A tyrosine on a helix of the target, a sigma-70 family RNA polymerase sigma factor from Lachnospiraceae, lies where both chains of the starting antibody Fv reach it. All structures and binding changes here are computer predictions, not laboratory measurements.

Target: MNSCEKIIEDVLTENYRQLYRLAYGYVRNEEDALDIVQESAYKAIREADKLKTPAFAKTWIYRIVINTAISQLRKRREMVSLDEAETLSVYAQYKNSDLQNALASLTEEQKTLILLRFFEDRKLEEIAEMTDENVNTVKSRLYRTLRELKQKLA

Starting Fv: VH: EVQLLESGGGLVQPGGSLRLSCAASGFTFSSSGMSWVRQAPGKGLEWVSTINNGGTLTYDAESVKGRFTISRDNSKNTLYLQMNSLRAEDTAVYYCAKIQVIFSGGDITQYLDPWGQGTLVTVSS VL: QSALTQPRSVSGSPGQSVTISCTGTRSDVGLLDFVSWYQQHPGKAPKVIIYDVSKRPSGVPDRFSGSKSGNTASLTISGLQAEDEADYYCSAPGFLRFLFGGGTKVTVL

The predicted pose of the binder on its target:
Amino acid sequence: MNSCEKIIEDVLTENYRQLYRLAYGYVRNEEDALDIVQESAYKAIREADKLKTPAFAKTWIYRIVINTAISQLRKRREMVSLDEAETLSVYAQYKNSDLQNALASLTEEQKTLILLRFFEDRKLEEIAEMTDENVNTVKSRLYRTLRELKQKLA
Amino acid sequence: EVQLLESGGGLVQPGGSLRLSCAASGFTFSSSGMSWVRQAPGKGLEWVSTINNGGTLTYDAESVKGRFTISRDNSKNTLYLQMNSLRAEDTAVYYCAKIQVIFSGGDITQYLDPWGQGTLVTVSS
Amino acid sequence: QSALTQPRSVSGSPGQSVTISCTGTRSDVGLLDFVSWYQQHPGKAPKVIIYDVSKRPSGVPDRFSGSKSGNTASLTISGLQAEDEADYYCSAPGFLRFLFGGGTKVTVL
Repeated sequence: MNSCEKIIEDVLTENYRQLYRLAYGYVRNEEDALDIVQESAYKAIREADKLKTPAFAKTWIYRIVINTAISQLRKRREMVSLDEAETLSVYAQYKNSDLQNALASLTEEQKTLILLRFFEDRKLEEIAEMTDENVNTVKSRLYRTLRELKQKLA
Repeated sequence: EVQLLESGGGLVQPGGSLRLSCAASGFTFSSSGMSWVRQAPGKGLEWVSTINNGGTLTYDAESVKGRFTISRDNSKNTLYLQMNSLRAEDTAVYYCAKIQVIFSGGDITQYLDPWGQGTLVTVSS
Repeated sequence: QSALTQPRSVSGSPGQSVTISCTGTRSDVGLLDFVSWYQQHPGKAPKVIIYDVSKRPSGVPDRFSGSKSGNTASLTISGLQAEDEADYYCSAPGFLRFLFGGGTKVTVL
């Protein structure tokens, strides 16, 4: 096993709860969130040679989890659009709260900003690295998203 | 009742190989991750290797990486540990254990429950 | 390779309380927030007695309690009984890994 794989395994071991919480924020289902973390771990280890800078392993793994979660959500939308009754059942899993309803109205990209900033307590610079964006772009999009949420919660 | 029963231990010379088995019953084997943990005589517990429910993801302790291979056959409810290039320091009782996952309010934790009775591996010239 | 430090032994008389510490040293931020404790009698397999810091599985007597303060988790056995004489291990769960302390022998005098 090369040193990049070891670093990835250590990051996964030390951060799996944060990765699980992030995945849970997307899917709001315990088993699905664990599946996302495990699938993301598999991808990260399999693709360890694509980690160009070992110091950024944590950010890189977060990006894999985010992308895996979004991919699973998109697959669900395709399945749910074929069954209206099943559609209602899936959304009921998100609990009836004003915040969860407002979060459900956001795009996946907007959810990523909110989850990373407020549920995972990440700094704007870290979010920019995790989303492969400029910090000023992240800041602008985050504040726009917050205005949208504030309007919906008012 | 959840039961785990290890077998395949024995005496082997350094450089040799053994394959351990763990027969599982009383739960849906294919839904649970599994681990091997070992204990050298008179010593503490040392985690050896883990496999997820589908067998797609495995982790090995550094002390055994490249020499030991965990695997599972979900159709036979059986966990395996293939041990190659055995060394004297691999002498231990080897336990299989089921990973119990606990979900709580969007958080997750794990512990090992239950454990098998163990099988002794002795590596001696 | 353990990063969790436990005392090698503790002892007490029947009816007393004993406390076993488990202190993290390497990746210790948050590791002990979800600590588990295992009891092992001689010649037997380990058995979980505390998970998630302070929760007891069904069938574990309430004289076993767990807590955490800072970077140290503790197992307390109150009303010590002869059958409590065993080795005790703390464990921090990781993603598909399990880190164990070195173990503590409890002797009932």

HC and LC mark the heavy and light chains, each numbered sequentially; residues without either label are the target's. Each variant is built on and compared with the incumbent, the best design so far.

Problem: LC Ser27, in CDR-L1, makes no lasting target contact. What does LC S27H do?

Solution: The variant scores level and is dropped. Histidine finds no partner either, although HC Glu62 gains a salt bridge to Lys6.

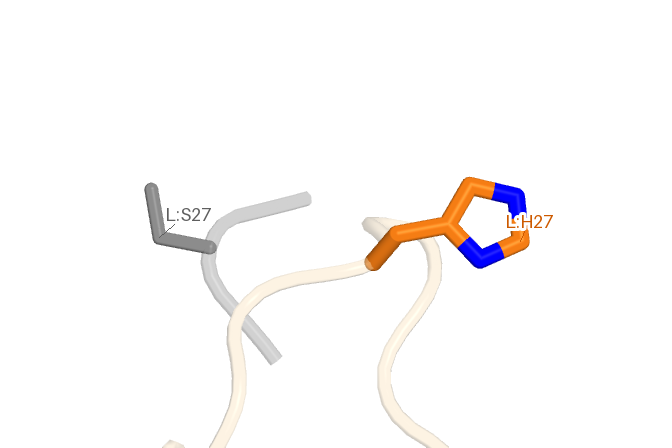
LC S27H, with the old side chain gray and the new orange; target residues, blue in close-ups, are too distant to appear. Dashes in these pictures mark polar contacts in a single prediction; the description keeps to bonds found in a majority of the models.

Problem: LC Phe95, in CDR-L3, rests against Leu12, Tyr16, Val37, Gln38 and Ala41. How does LC F95W fare?

Solution: The predicted effect is neutral, so phenylalanine stays. Tryptophan trades Gln38 for Thr13, suggesting that this largely hydrophobic patch accepts a bigger ring without rewarding it.

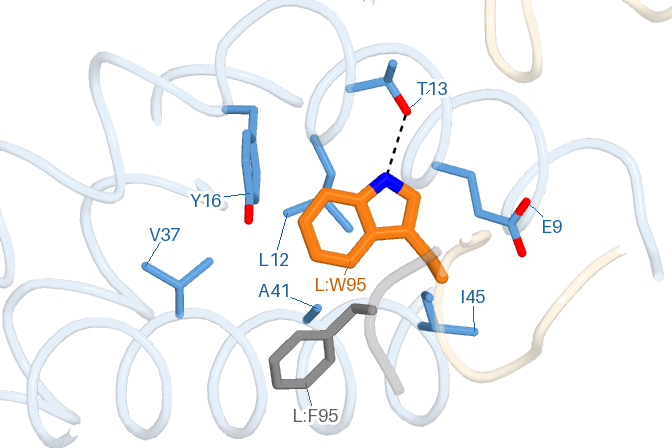
LC F95W among Leu12, Thr13, Tyr16, Val37 and Ala41.

Problem: HC Asn53, in CDR-H2, grazes Gln38, while HC Phe103, in CDR-H3, contacts Tyr20, Glu30 and Leu34. What follows from HC N53K + HC F103Y?

Solution: A predicted gain makes this the incumbent. Lysine forms a salt bridge with Asp35, while tyrosine keeps Tyr20 and Glu30 but leaves Leu34. The charge pair may help, though neither edit is isolated here.

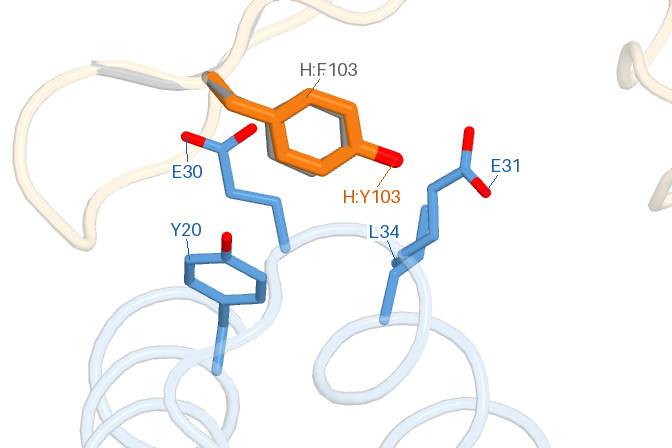
HC F103Y beside Tyr20, Glu30, Glu31 and Leu34.

Problem: What happens when LC F95R puts arginine on the patch around Tyr16, Val37 and Ala41?

Solution: The variant scores far below the incumbent, and no reliable binding position emerges. Burying a charge among nonpolar side chains is probably too costly.

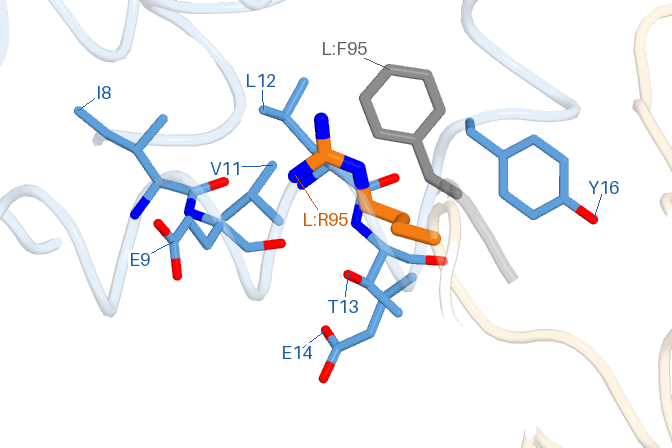
LC F95R near Leu12, Thr13 and Tyr16.

Problem: HC Leu57, in CDR-H2, touches Gln38 and Tyr42, and HC Val101, in CDR-H3, touches Leu34. What does HC L57W + HC V101K bring?

Solution: It outperforms in silico, and both edits are kept. Tryptophan adds Glu39, lysine retains Leu34, and the antibody shifts, with HC Gln110 now hydrogen-bonding to Gln38. A broader ring and a positive charge near acidic residues could each contribute.

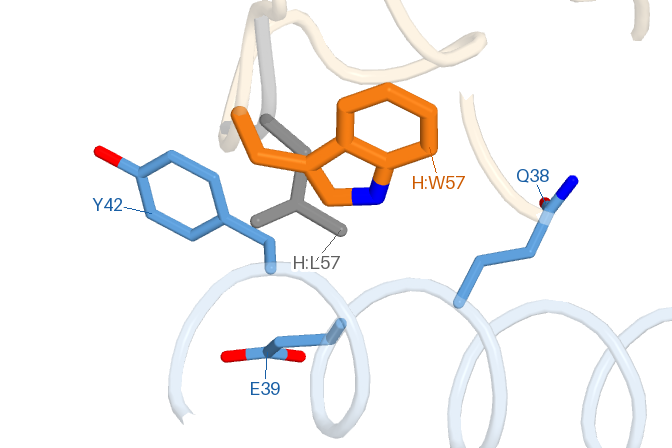
HC L57W beside Gln38, Glu39 and Tyr42.

Problem: HC Tyr103 now lies against Glu30 and Glu31, hydrogen-bonding to the latter. Does the reversal HC Y103F matter?

Solution: The prediction hardly moves, and tyrosine stays. Phenylalanine loses the hydrogen bond but adds Tyr20 and Leu34, so the hydroxyl appears dispensable.

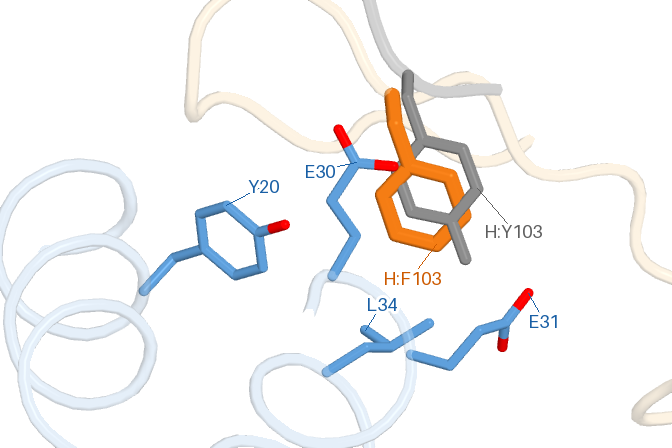
HC Y103F with Tyr20, Glu30, Glu31 and Leu34.

Problem: HC Thr109, in CDR-H3, has no stable target contact, and LC Arg26, in CDR-L1, only brushes Glu14. How does HC T109E + LC R26S compare?

Solution: The predicted loss is large, and the complex cannot be modelled with confidence. The old contacts do not explain this. Both edits make the binder more negative, which may suit this acid-rich site poorly.

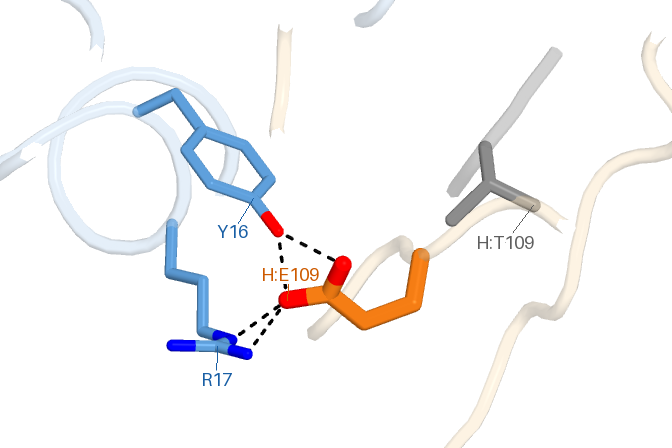
HC T109E near Tyr16 and Arg17.

Problem: HC Lys53 pairs with Asp35, and LC Leu31, in CDR-L1, leans on Glu14. What comes of HC K53F + LC L31F?

Solution: It underperforms badly in silico. HC Phe53 lies against Asp35, and LC Phe31 covers Thr13 and Glu14. Losing the salt bridge is a plausible cause, but either ring could be responsible.

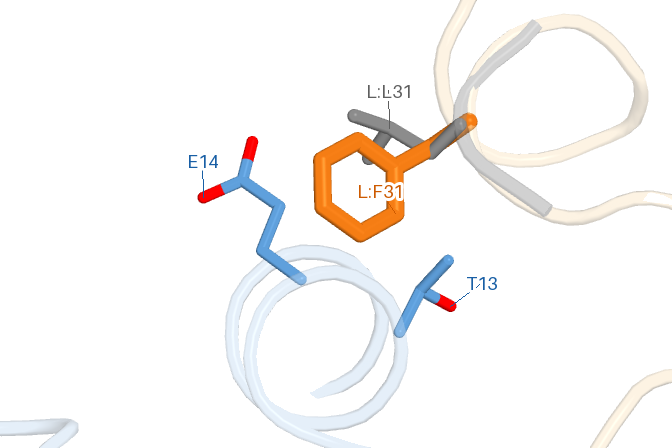
LC L31F beside Thr13 and Glu14.

Problem: LC Val29, in CDR-L1, has no persistent target contact. What is the effect of LC V29G?

Solution: The variant scores far above the incumbent and replaces it. Glycine makes no contact either, but HC Asp107 regains a salt bridge to Arg21, HC Tyr103 reaches Leu34, and HC Glu62 hydrogen-bonds to the Met1 backbone. LC Leu31 leaves Glu14 and LC Leu32 leaves Tyr16. Perhaps the freed loop lets the whole antibody settle differently.

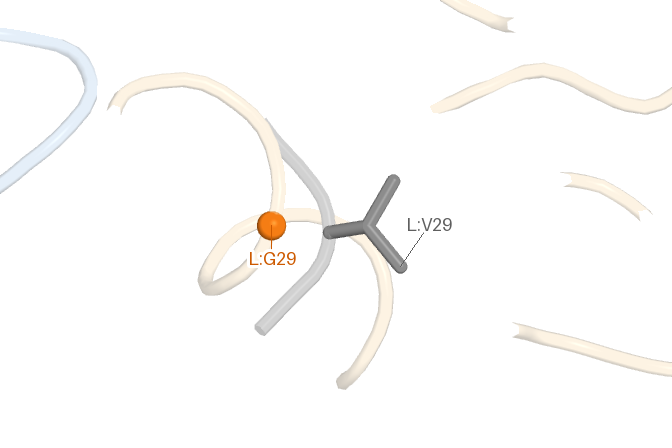
LC V29G, with no target residue near enough to show.

Problem: LC Pro93, in CDR-L3, only skims Tyr16. How does LC P93G turn out?

Solution: The predicted effect is strongly negative. Glycine skims Thr13 instead, while HC Lys101 and HC Tyr103 both lose Leu34. Added flexibility may unsettle the loop that presents LC Phe95.

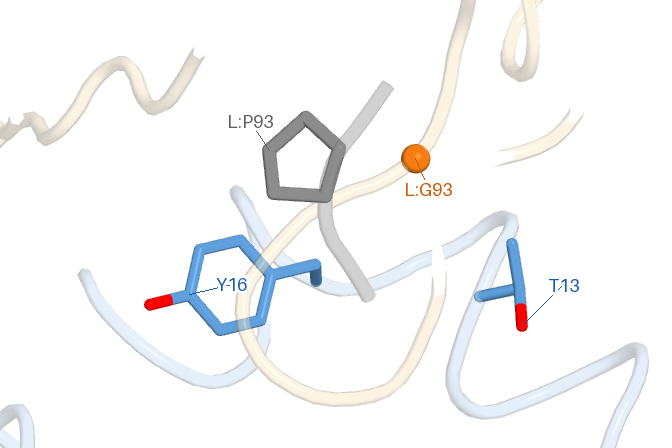
LC P93G near Thr13 and Tyr16.

Problem: LC Asp28, in CDR-L1, grazes Thr13, as LC Pro93 does Tyr16. What about LC D28F + LC P93S?

Solution: It scores about even and is not kept. Phenylalanine settles onto Thr13, and serine still grazes Tyr16. Proline thus seems replaceable, at least in this pairing, perhaps because serine is less flexible than glycine.

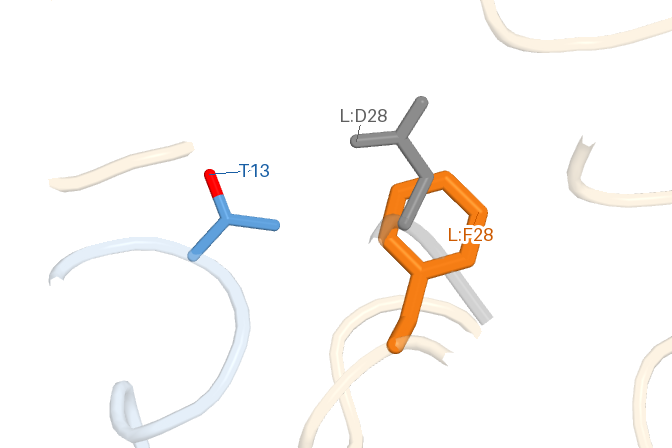
LC D28F beside Thr13.

Problem: LC Asp28 lightly touches Thr13, and LC Leu96, in CDR-L3, meets Gln38, Ala41 and Tyr42. What does LC D28E + LC L96M change?

Solution: There is no clear predicted change, so the incumbent stands. Glutamate stays peripheral, and methionine keeps Ala41 and Tyr42. Both edits largely preserve the chemistry, which probably explains the tie.

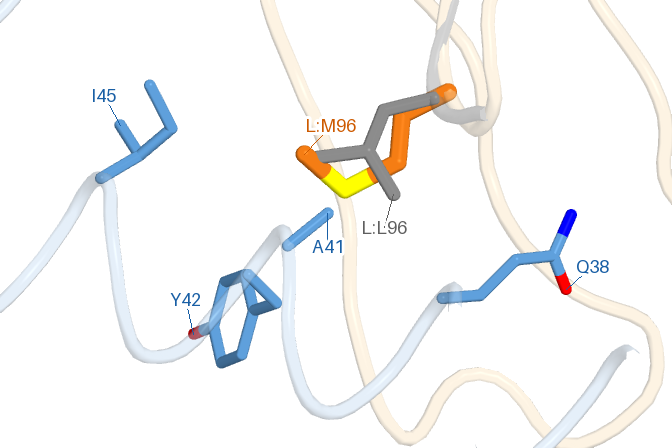
LC L96M with Gln38, Ala41 and Tyr42.

Problem: HC Ile108, in CDR-H3, contacts Tyr16, Tyr20 and Leu34, with a backbone hydrogen bond to Tyr16. LC Phe95 now contacts Tyr16, Leu19, Val37 and Ala41, with a backbone hydrogen bond to Gln38. How does HC I108L + LC F95L do?

Solution: It scores below the incumbent. HC Leu108 keeps the packing but loses its hydrogen bond, while LC Leu95 trades Leu19 for Leu12. Shape seems to matter beyond hydrophobicity, though the blame cannot be divided.

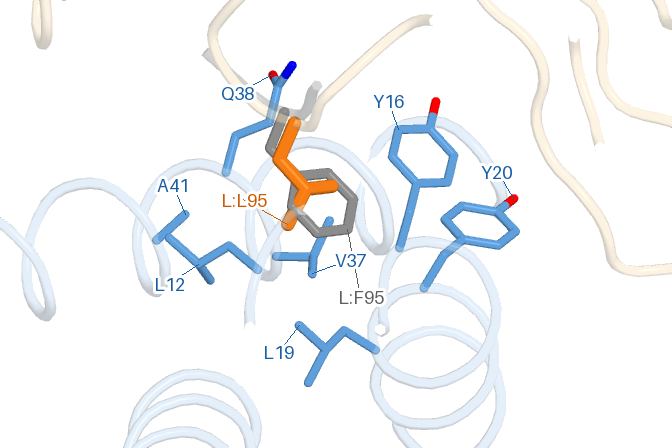
LC F95L among Leu12, Tyr16, Leu19, Val37 and Ala41.

Problem: HC Asp107, in CDR-H3, forms salt bridges with Arg17 and Arg21. Where does HC D107W lead?

Solution: It brings a predicted loss. Tryptophan lies instead against Tyr16, Tyr20, Leu34 and Val37, and that packing apparently cannot repay the lost charge pairs.

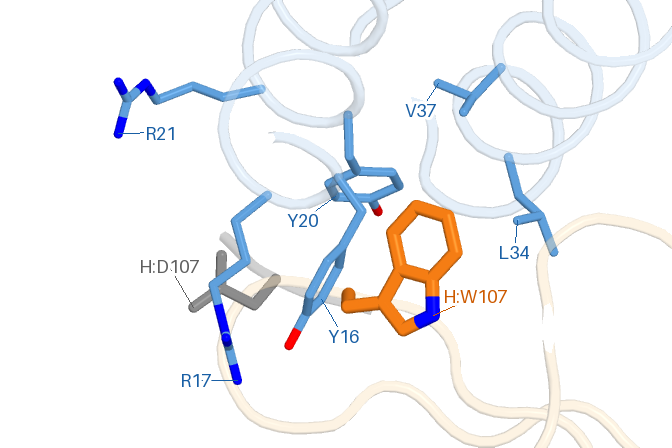
HC D107W with Tyr16, Arg17, Tyr20, Arg21, Leu34 and Val37.

Problem: LC Arg97, in CDR-L3, forms a salt bridge with Glu9. What results from LC R97H?

Solution: The variant performs comparably in silico and is set aside. Histidine holds no regular contact, suggesting that this salt bridge contributes little.

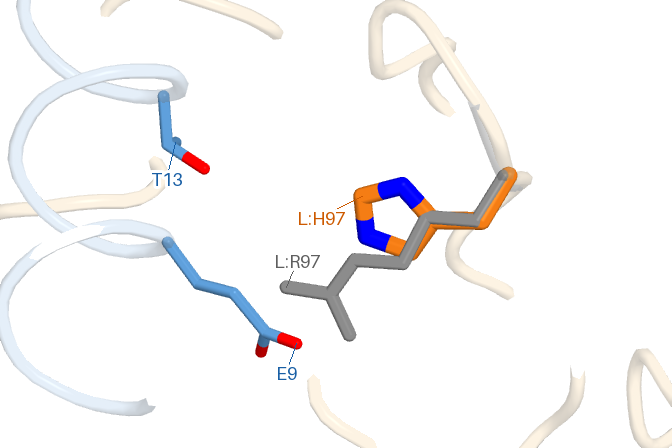
LC R97H near Glu9 and Thr13.

Problem: HC Tyr103 touches Tyr20, Glu30, Glu31 and Leu34, while LC Phe34, in CDR-L1, touches Tyr16 and Arg17. How does HC Y103D + LC F34L rank?

Solution: It scores far below the incumbent. Aspartate loses hold of the target, leucine keeps only Tyr16, and HC Lys101 loses a salt bridge to Glu31. Repulsion from the glutamates and the removal of aromatic surface may both contribute.

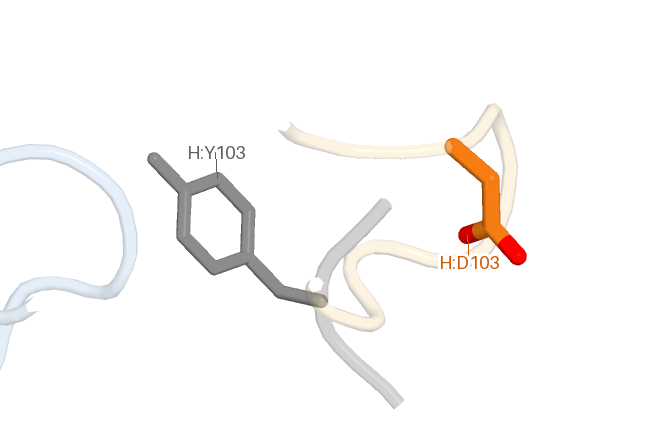
HC Y103D, with no target residue within drawing range.

Problem: HC Tyr59, in CDR-H2, hydrogen-bonds to Glu9 and lies against it and Ile45; LC Pro93 skims Tyr16. What does HC Y59R + LC P93S yield?

Solution: The predicted loss is severe, leaving no trustworthy model of the complex. Since LC P93S was tolerated in another pairing, suspicion falls on arginine, which may replace the ring on Ile45 poorly, but it is not tested alone.

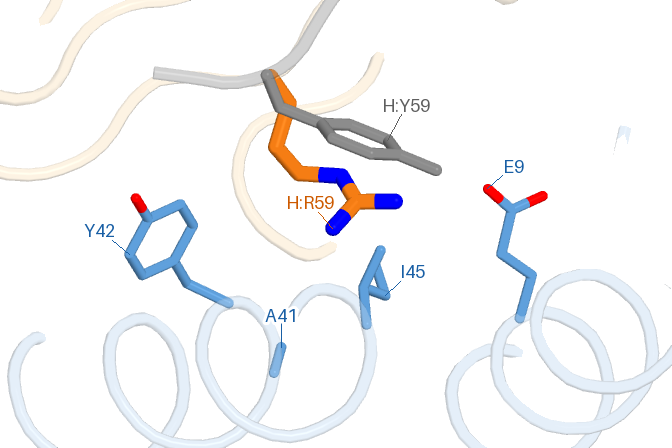
HC Y59R near Glu9, Ala41, Tyr42 and Ile45.

The best design overall carries HC N53K + HC L57W + HC V101K + HC F103Y + LC V29G. It scores far above the start, with a confidently predicted interface.

Final Fv: VH: EVQLLESGGGLVQPGGSLRLSCAASGFTFSSSGMSWVRQAPGKGLEWVSTINKGGTWTYDAESVKGRFTISRDNSKNTLYLQMNSLRAEDTAVYYCAKIQKIYSGGDITQYLDPWGQGTLVTVSS VL: QSALTQPRSVSGSPGQSVTISCTGTRSDGGLLDFVSWYQQHPGKAPKVIIYDVSKRPSGVPDRFSGSKSGNTASLTISGLQAEDEADYYCSAPGFLRFLFGGGTKVTVL

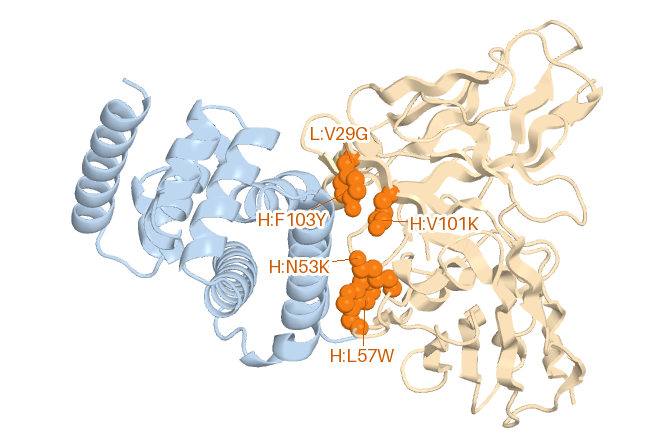
The final complex, with the target pale blue, the binder pale orange and the changed side chains as orange spheres.

The predictions favor an aromatic ring at LC 95 against Tyr16, Val37 and Ala41, and an acid at HC 107 facing Arg17 and Arg21. HC 103 takes tyrosine or phenylalanine beside Tyr20 and Leu34. Away from the contact surface, glycine is preferred to valine at LC 29.

With support only from paired edits, the predictions also favor lysines at HC 53 and HC 101 facing Asp35 and Glu31, tryptophan at HC 57 on Tyr42, and retaining HC Tyr59, HC Ile108 and LC Phe34. They argue against arginine at LC 95, glycine at LC 93 and trading the HC 107 charge for bulk, and, less certainly, against new acids at HC 103 or HC 109.